# Side-chain chemistry at the interface of a nanobody and a HypC-family chaperone

The starting design is a 125-residue nanobody modelled against a HypC/HybG/HupF family hydrogenase formation chaperone from Pseudomonadota. All structures and binding effects described here are computed, not measured.

Target sequence: MCLAVPAQIISLDGTLAVAEMSGVKKQIDVTLTPEVVPGDWVVVHVGYALQRIDPLKAQETLAAMRTAGNLGSDAMAAS

Starting nanobody: QVQLVESGGGVVQPGRSLRLSCAASGSLSGVIFIGWYRQAPGKQRELVASILTRNGETNYADSVKGRFTISRDNSKNTMYLQMNSLKPEDTAVYYCYALKVDGGGGYIDDIYIYWGQGTQVTVSS

Numbering is sequential along each chain, not by an antibody scheme. The nanobody's F33, in CDR1, rests against target H45, V46, Y48 and L50, while L52 and R54 in CDR2 meet target L32. CDR3 covers a long stretch: Y97 hydrogen-bonds to target H45, I108 pairs its backbone with target R52, D110 forms a salt bridge with target K57, and I113 lies against target L3. Each mutant alters the nanobody and is compared with the running best, initially this design.

## 1. Position 108

Mutating I to W at position 108 gives a predicted affinity similar to that of the running best. The isoleucine touches target Q51 and pairs with the target R52 backbone. Tryptophan instead reaches target V43, I53, K57, T61 and M76 as the nanobody shifts. The broader packing may only offset the lost backbone bond, and the mutation is not kept.

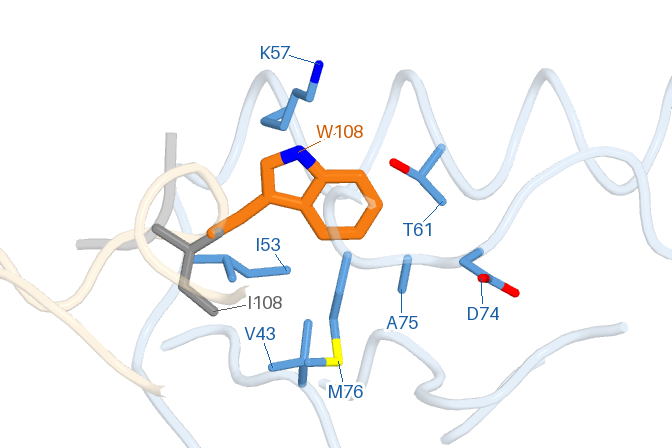
I to W at position 108 near target V43, I53, K57 and M76, with the old side chain gray, the new one orange and target residues blue. Here and below, any dashes link polar atoms that lie close in one sampled model; only those that persist from model to model count as bonds in the text.

## 2. Positions 54 and 108

It would seem that R to P at position 54, with I to P at position 108, lowers predicted affinity. No reliable bound structure emerges. Proline lacks the amide hydrogen that backbone pairing with target R52 may need, and it also replaces the arginine lying against target L32. Either change could be responsible.

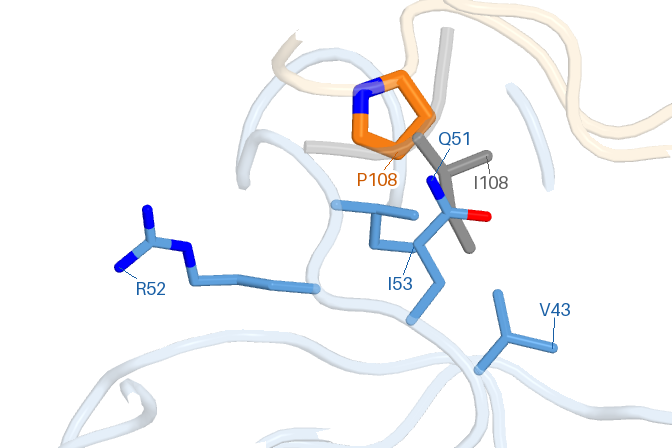
I to P at position 108, with target V43, Q51, R52 and I53.

## 3. Positions 106 and 108

For predicted binding, G to D at position 106 with I to W at position 108 is inconsequential. Like the glycine, the aspartate only grazes the target, despite the nearby positive charge of target R52. Tryptophan again exchanges the backbone bond for packing in a shifted pose, here against target A4, V43, K57 and T61. The starting design remains the running best.

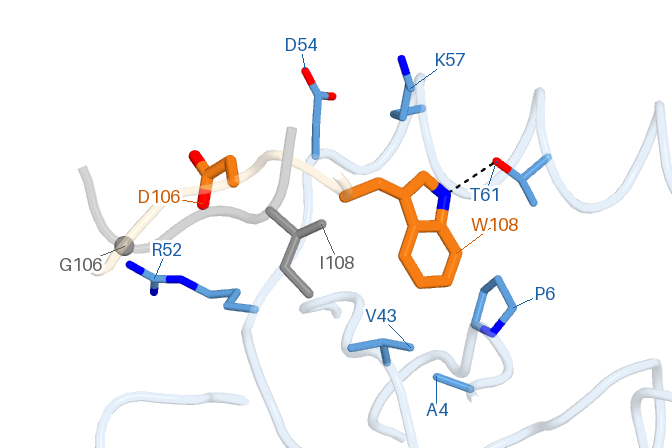
G to D at position 106 and I to W at position 108, with target V43, R52, D54 and K57.

## 4. Positions 33 and 108

With F to I at position 33 and I to L at position 108, predicted affinity decreases. The model cannot place this mutant with confidence. The phenylalanine spans target H45, V46, Y48 and L50, a patch that a smaller, branched side chain may cover poorly, although the leucine's effect cannot be separated.

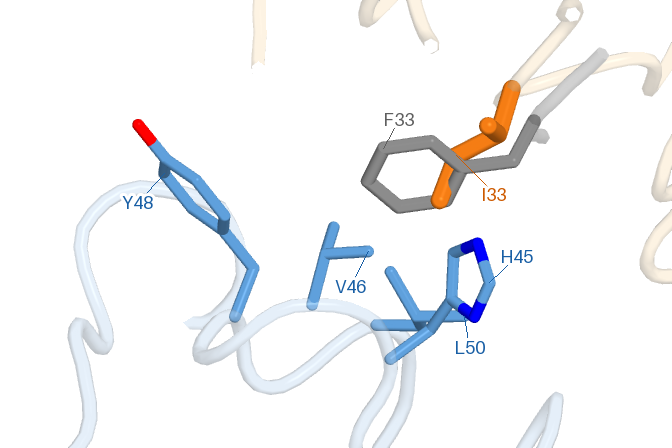
F to I at position 33, with target H45, V46, Y48 and L50.

## 5. Positions 108 and 113

The mutant with I to V at position 108 and I to T at position 113 is a weaker predicted binder than the running best. Its placement is again uncertain. Both side chains shrink, and threonine brings a hydroxyl to a hydrophobic contact with target L3, which is one possible cost.

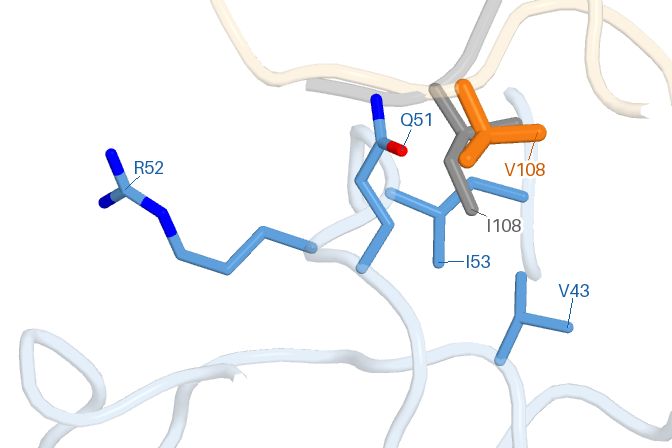
I to V at position 108, with target V43, Q51, R52 and I53.

## 6. Positions 106 and 110

G to L at position 106 with D to M at position 110 moves predicted binding in neither direction. Both new side chains merely brush the target. The salt bridge to target K57 disappears, while a shift in pose lets nanobody R54 hydrogen-bond to the target T31 backbone. The bridge thus appears dispensable, though neither mutation is kept.

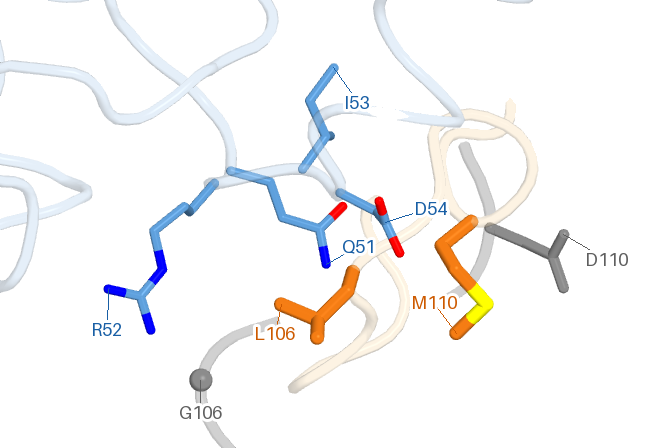
G to L at position 106 and D to M at position 110, near target Q51, R52 and D54, with the old nanobody laid onto the new pose.

## 7. Positions 108 and 109

For I to P at position 108 with D to P at position 109, predicted affinity is similar to that of the running best. The backbone bonds to target R52 and K57 are lost, but the pose shifts and nanobody P109 settles against target Q51 and I53. This repacking may compensate. The starting design is retained.

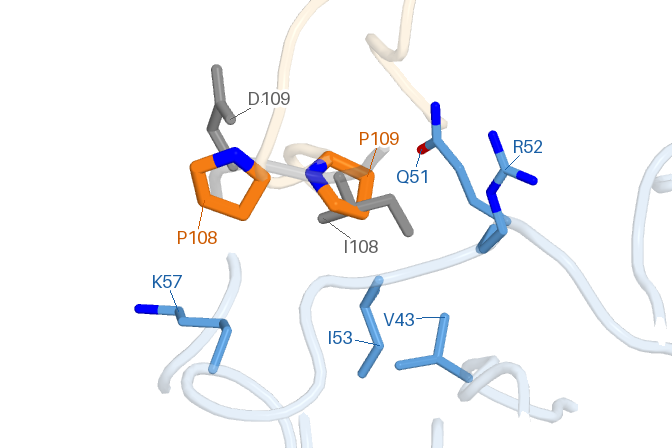
The mutations to P at positions 108 and 109, with target Q51, R52, I53 and K57.

## 8. Positions 57 and 101

E to D at position 57 with V to I at position 101 appears to raise predicted affinity. The glutamate only skims target Y48, whereas the shorter aspartate hydrogen-bonds to it. Isoleucine, one carbon larger than valine, turns a glancing contact with target Q51 into packing against both L50 and Q51, although nanobody I108 loses its own packing on Q51. Either mutation could supply the gain, and the pair becomes the running best.

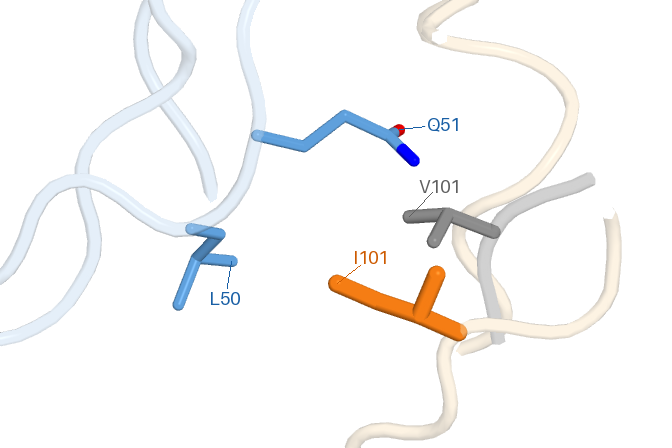
V to I at position 101, with target L50 and Q51.

## 9. Position 101

I to L at position 101 is harmful to predicted binding. Leucine keeps the contact with target L50 but loses Q51, which nanobody I108 takes up again. Since the two side chains are isomers, shape probably matters here: isoleucine's branch next to the backbone may fit this strand better.

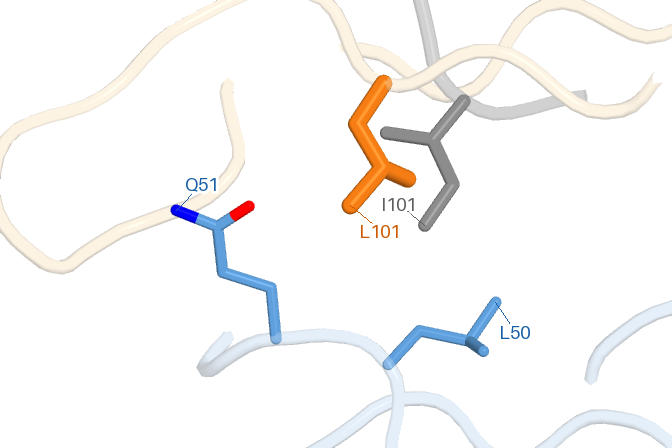
I to L at position 101, with target L50 and Q51.

## 10. Position 104

On mutation of G to S at position 104, predicted affinity increases. Neither residue makes lasting contact with the target, but nanobody G106 gains a backbone hydrogen bond to target R52, and I108 packs against target Q51 and R52. Serine may restrain this glycine-rich stretch in a useful conformation. The mutant becomes the running best.

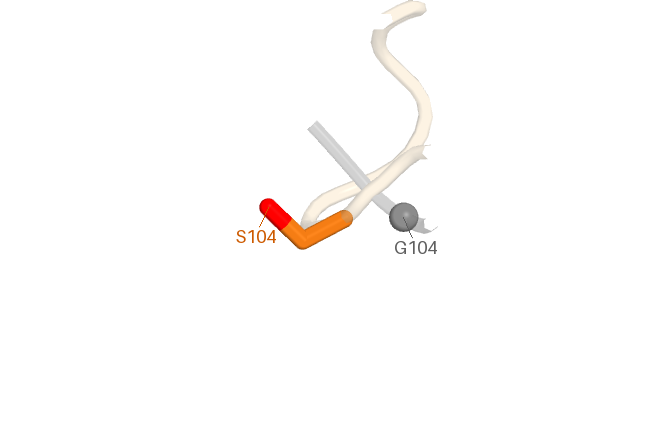
G to S at position 104, with no target residue close enough to be drawn.

## 11. Position 97

Set against the running best, the mutant with Y to D at position 97 is a much weaker predicted binder. No dependable pose is found. Tyrosine both packs against target H45 and hydrogen-bonds to it. Aspartate probably cannot reach as far, and it puts a charge where the ring lay.

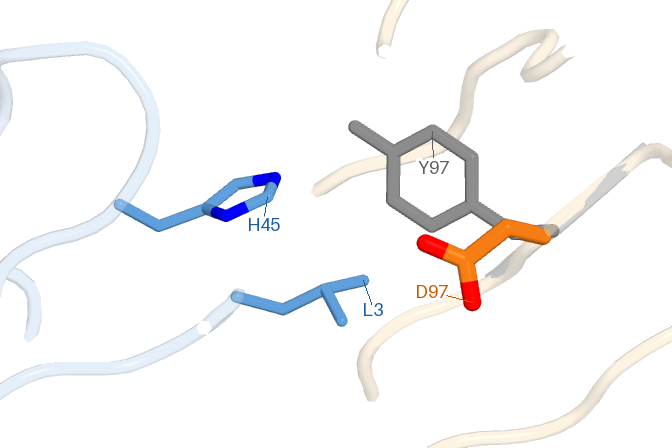
Y to D at position 97, laid onto the earlier design's pose, with target L3 and H45.

## 12. Position 114

Y to P at position 114 sends predicted binding sharply downward. The tyrosine has no persistent target contact, so lost contacts do not explain why the mutant cannot be placed reliably. Proline may distort the base of CDR3 between nanobody I113 and W115, which both meet target L3.

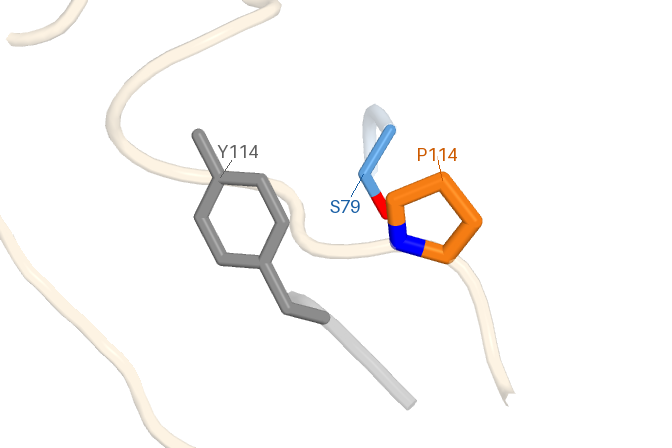
Y to P at position 114, laid onto the earlier design's pose, with target S79.

## 13. Positions 101 and 108

With I to V at position 101 and I to P at position 108, predicted affinity is lower than that of the running best. Valine gives up target L50, and proline loses both the packing on target V43, Q51 and R52 and the backbone pairing. Nanobody G106 and D109 also lose their backbone bonds. Unlike in mutant 7, no new packing appears to compensate.

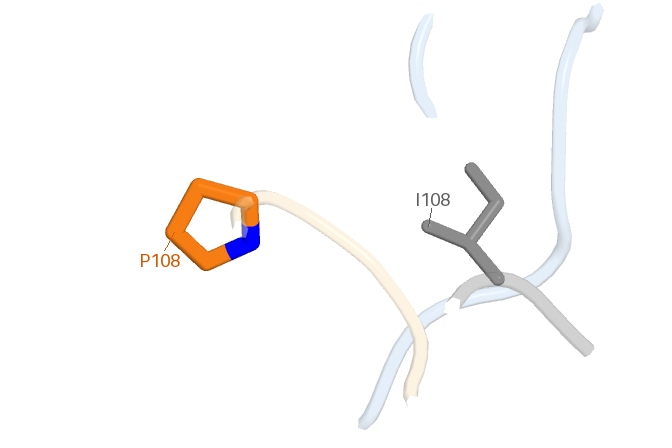
I to P at position 108, with the old nanobody laid onto the new pose and no target residue close enough to be drawn.

## 14. Positions 103 and 108

It would seem that G to T at position 103, with I to V at position 108, leaves predicted affinity higher. Threonine packs against target Q51, where glycine offered no side chain. Valine preserves the backbone pairing with target R52 and lies against target Q51 and I53, while nanobody Y97 gains contact with target L3. Both mutations enter the running best, their separate contributions unknown.

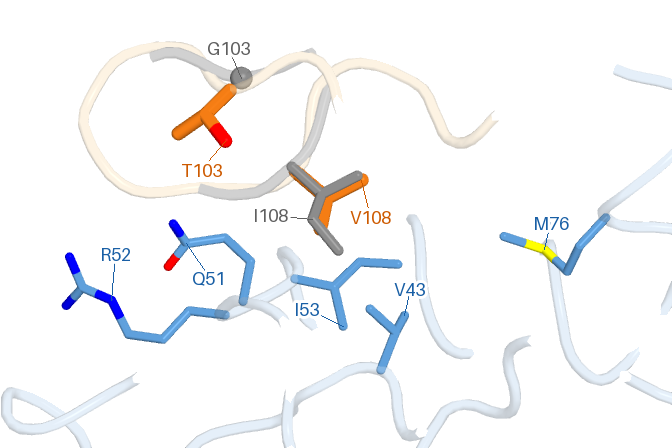
G to T at position 103 and I to V at position 108, with target V43, Q51, R52 and I53.

## 15. Positions 52 and 111

For predicted binding, L to F at position 52 with I to D at position 111 is very harmful. Phenylalanine meets target L32 and Y48 just as leucine does. Aspartate, however, abandons the isoleucine's contacts with target A4 and V43, and nanobody T103 and G106 lose their hold on target Q51 and R52. A charge facing that nonpolar patch is the likelier cause, though it is not tested alone.

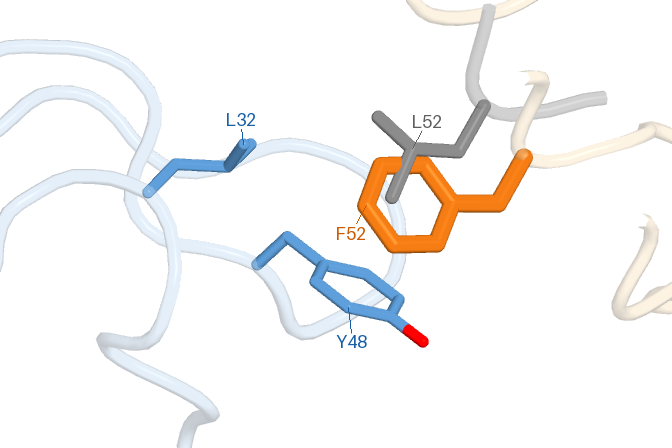
L to F at position 52, with target L32 and Y48.

## 16. Positions 108 and 113

With V to W at position 108 and I to H at position 113, predicted affinity decreases greatly. The model finds no convincing complex. Tryptophan was tolerated in the starting design, so suspicion falls on the polar histidine replacing a contact with target L3 and A77. The altered loop may also accommodate tryptophan less well.

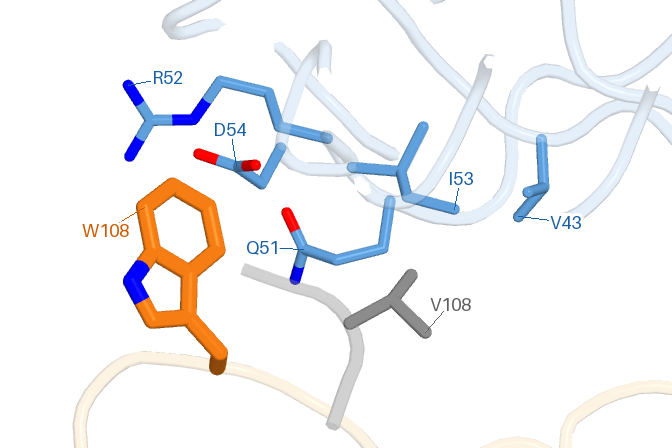
V to W at position 108, laid onto the earlier design's pose, with target V43, Q51, R52 and I53.

## 17. Positions 32 and 113

The mutant with I to K at position 32 and I to V at position 113 is a stronger predicted binder than the running best. Lysine packs against target L50, presumably through its hydrocarbon stem, where isoleucine made only light contact. Valine loses target A77 but keeps a nonpolar contact with L3. Nanobody L99 and I101 gain packing on target A4 and Q51, respectively, and the G106 backbone bond moves from target R52 to Q51. Both mutations are carried forward, with neither singled out as the cause.

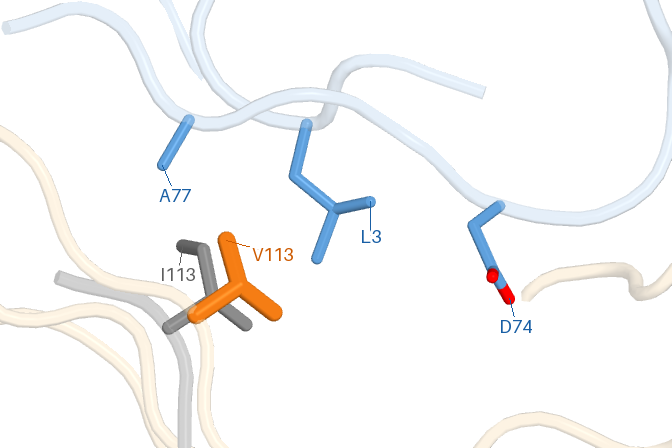
I to V at position 113, with target L3, D74 and A77.

## 18. Positions 97 and 109

Y to L at position 97 with D to Y at position 109 moves predicted binding downward. Tyrosine at 109 keeps the backbone bond to target K57. Leucine still touches target L3 but loses both interactions with H45, and nanobody F33 loses target V46 and Y48. New hydrogen bonds from nanobody K32 to target Q51 and from nanobody S50 to target H45 apparently do not compensate. As in mutant 11, losing the tyrosine is a plausible cause.

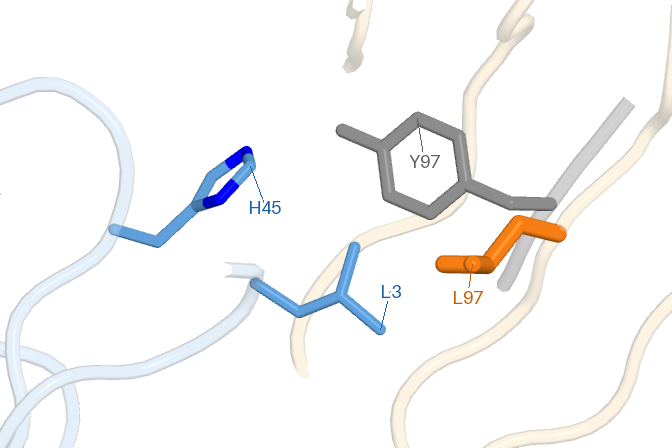
Y to L at position 97, with target L3 and H45.

## The final design and what the target favors

Mutant 17 is the best design overall, with a confidently modelled interface and much stronger predicted binding than the start. It carries K32, D57, I101, T103, S104, V108 and V113.

Final nanobody: QVQLVESGGGVVQPGRSLRLSCAASGSLSGVKFIGWYRQAPGKQRELVASILTRNGDTNYADSVKGRFTISRDNSKNTMYLQMNSLKPEDTAVYYCYALKIDTSGGYVDDIYVYWGQGTQVTVSS

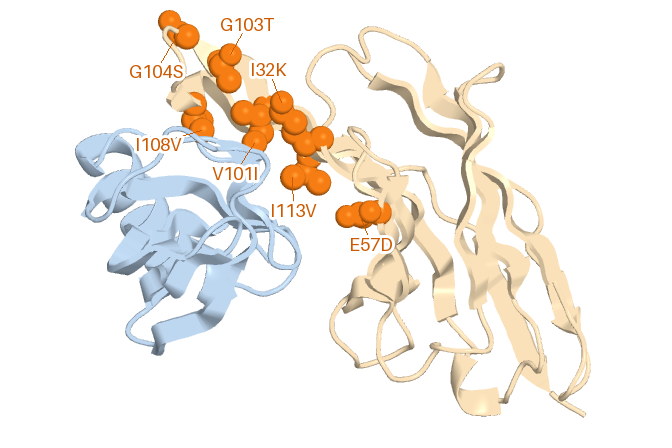
The final complex, with the target pale blue, the nanobody pale orange and side chains that differ from the start as orange spheres.

The predictions favor an aromatic core against the target's strands, with nanobody Y97 packing and hydrogen-bonding at target H45, and F33 spanning target H45, V46, Y48 and L50. Along target L50 to I53, they favor compact, branched side chains: isoleucine over leucine at nanobody position 101, and T103 together with V108, whose backbone pairs with target R52. Serine is preferred to glycine at 104, probably for loop shape. Nanobody D57 and K32 suit target Y48 and L50, though each was tested only with a partner mutation.

Target L3 and A4 appear to want nonpolar partners at nanobody positions 113 and 111, since every mutant with a polar residue at either fares worse. The predictions also argue against replacing Y97 or placing proline at 114, and they show no advantage from extra bulk at 108.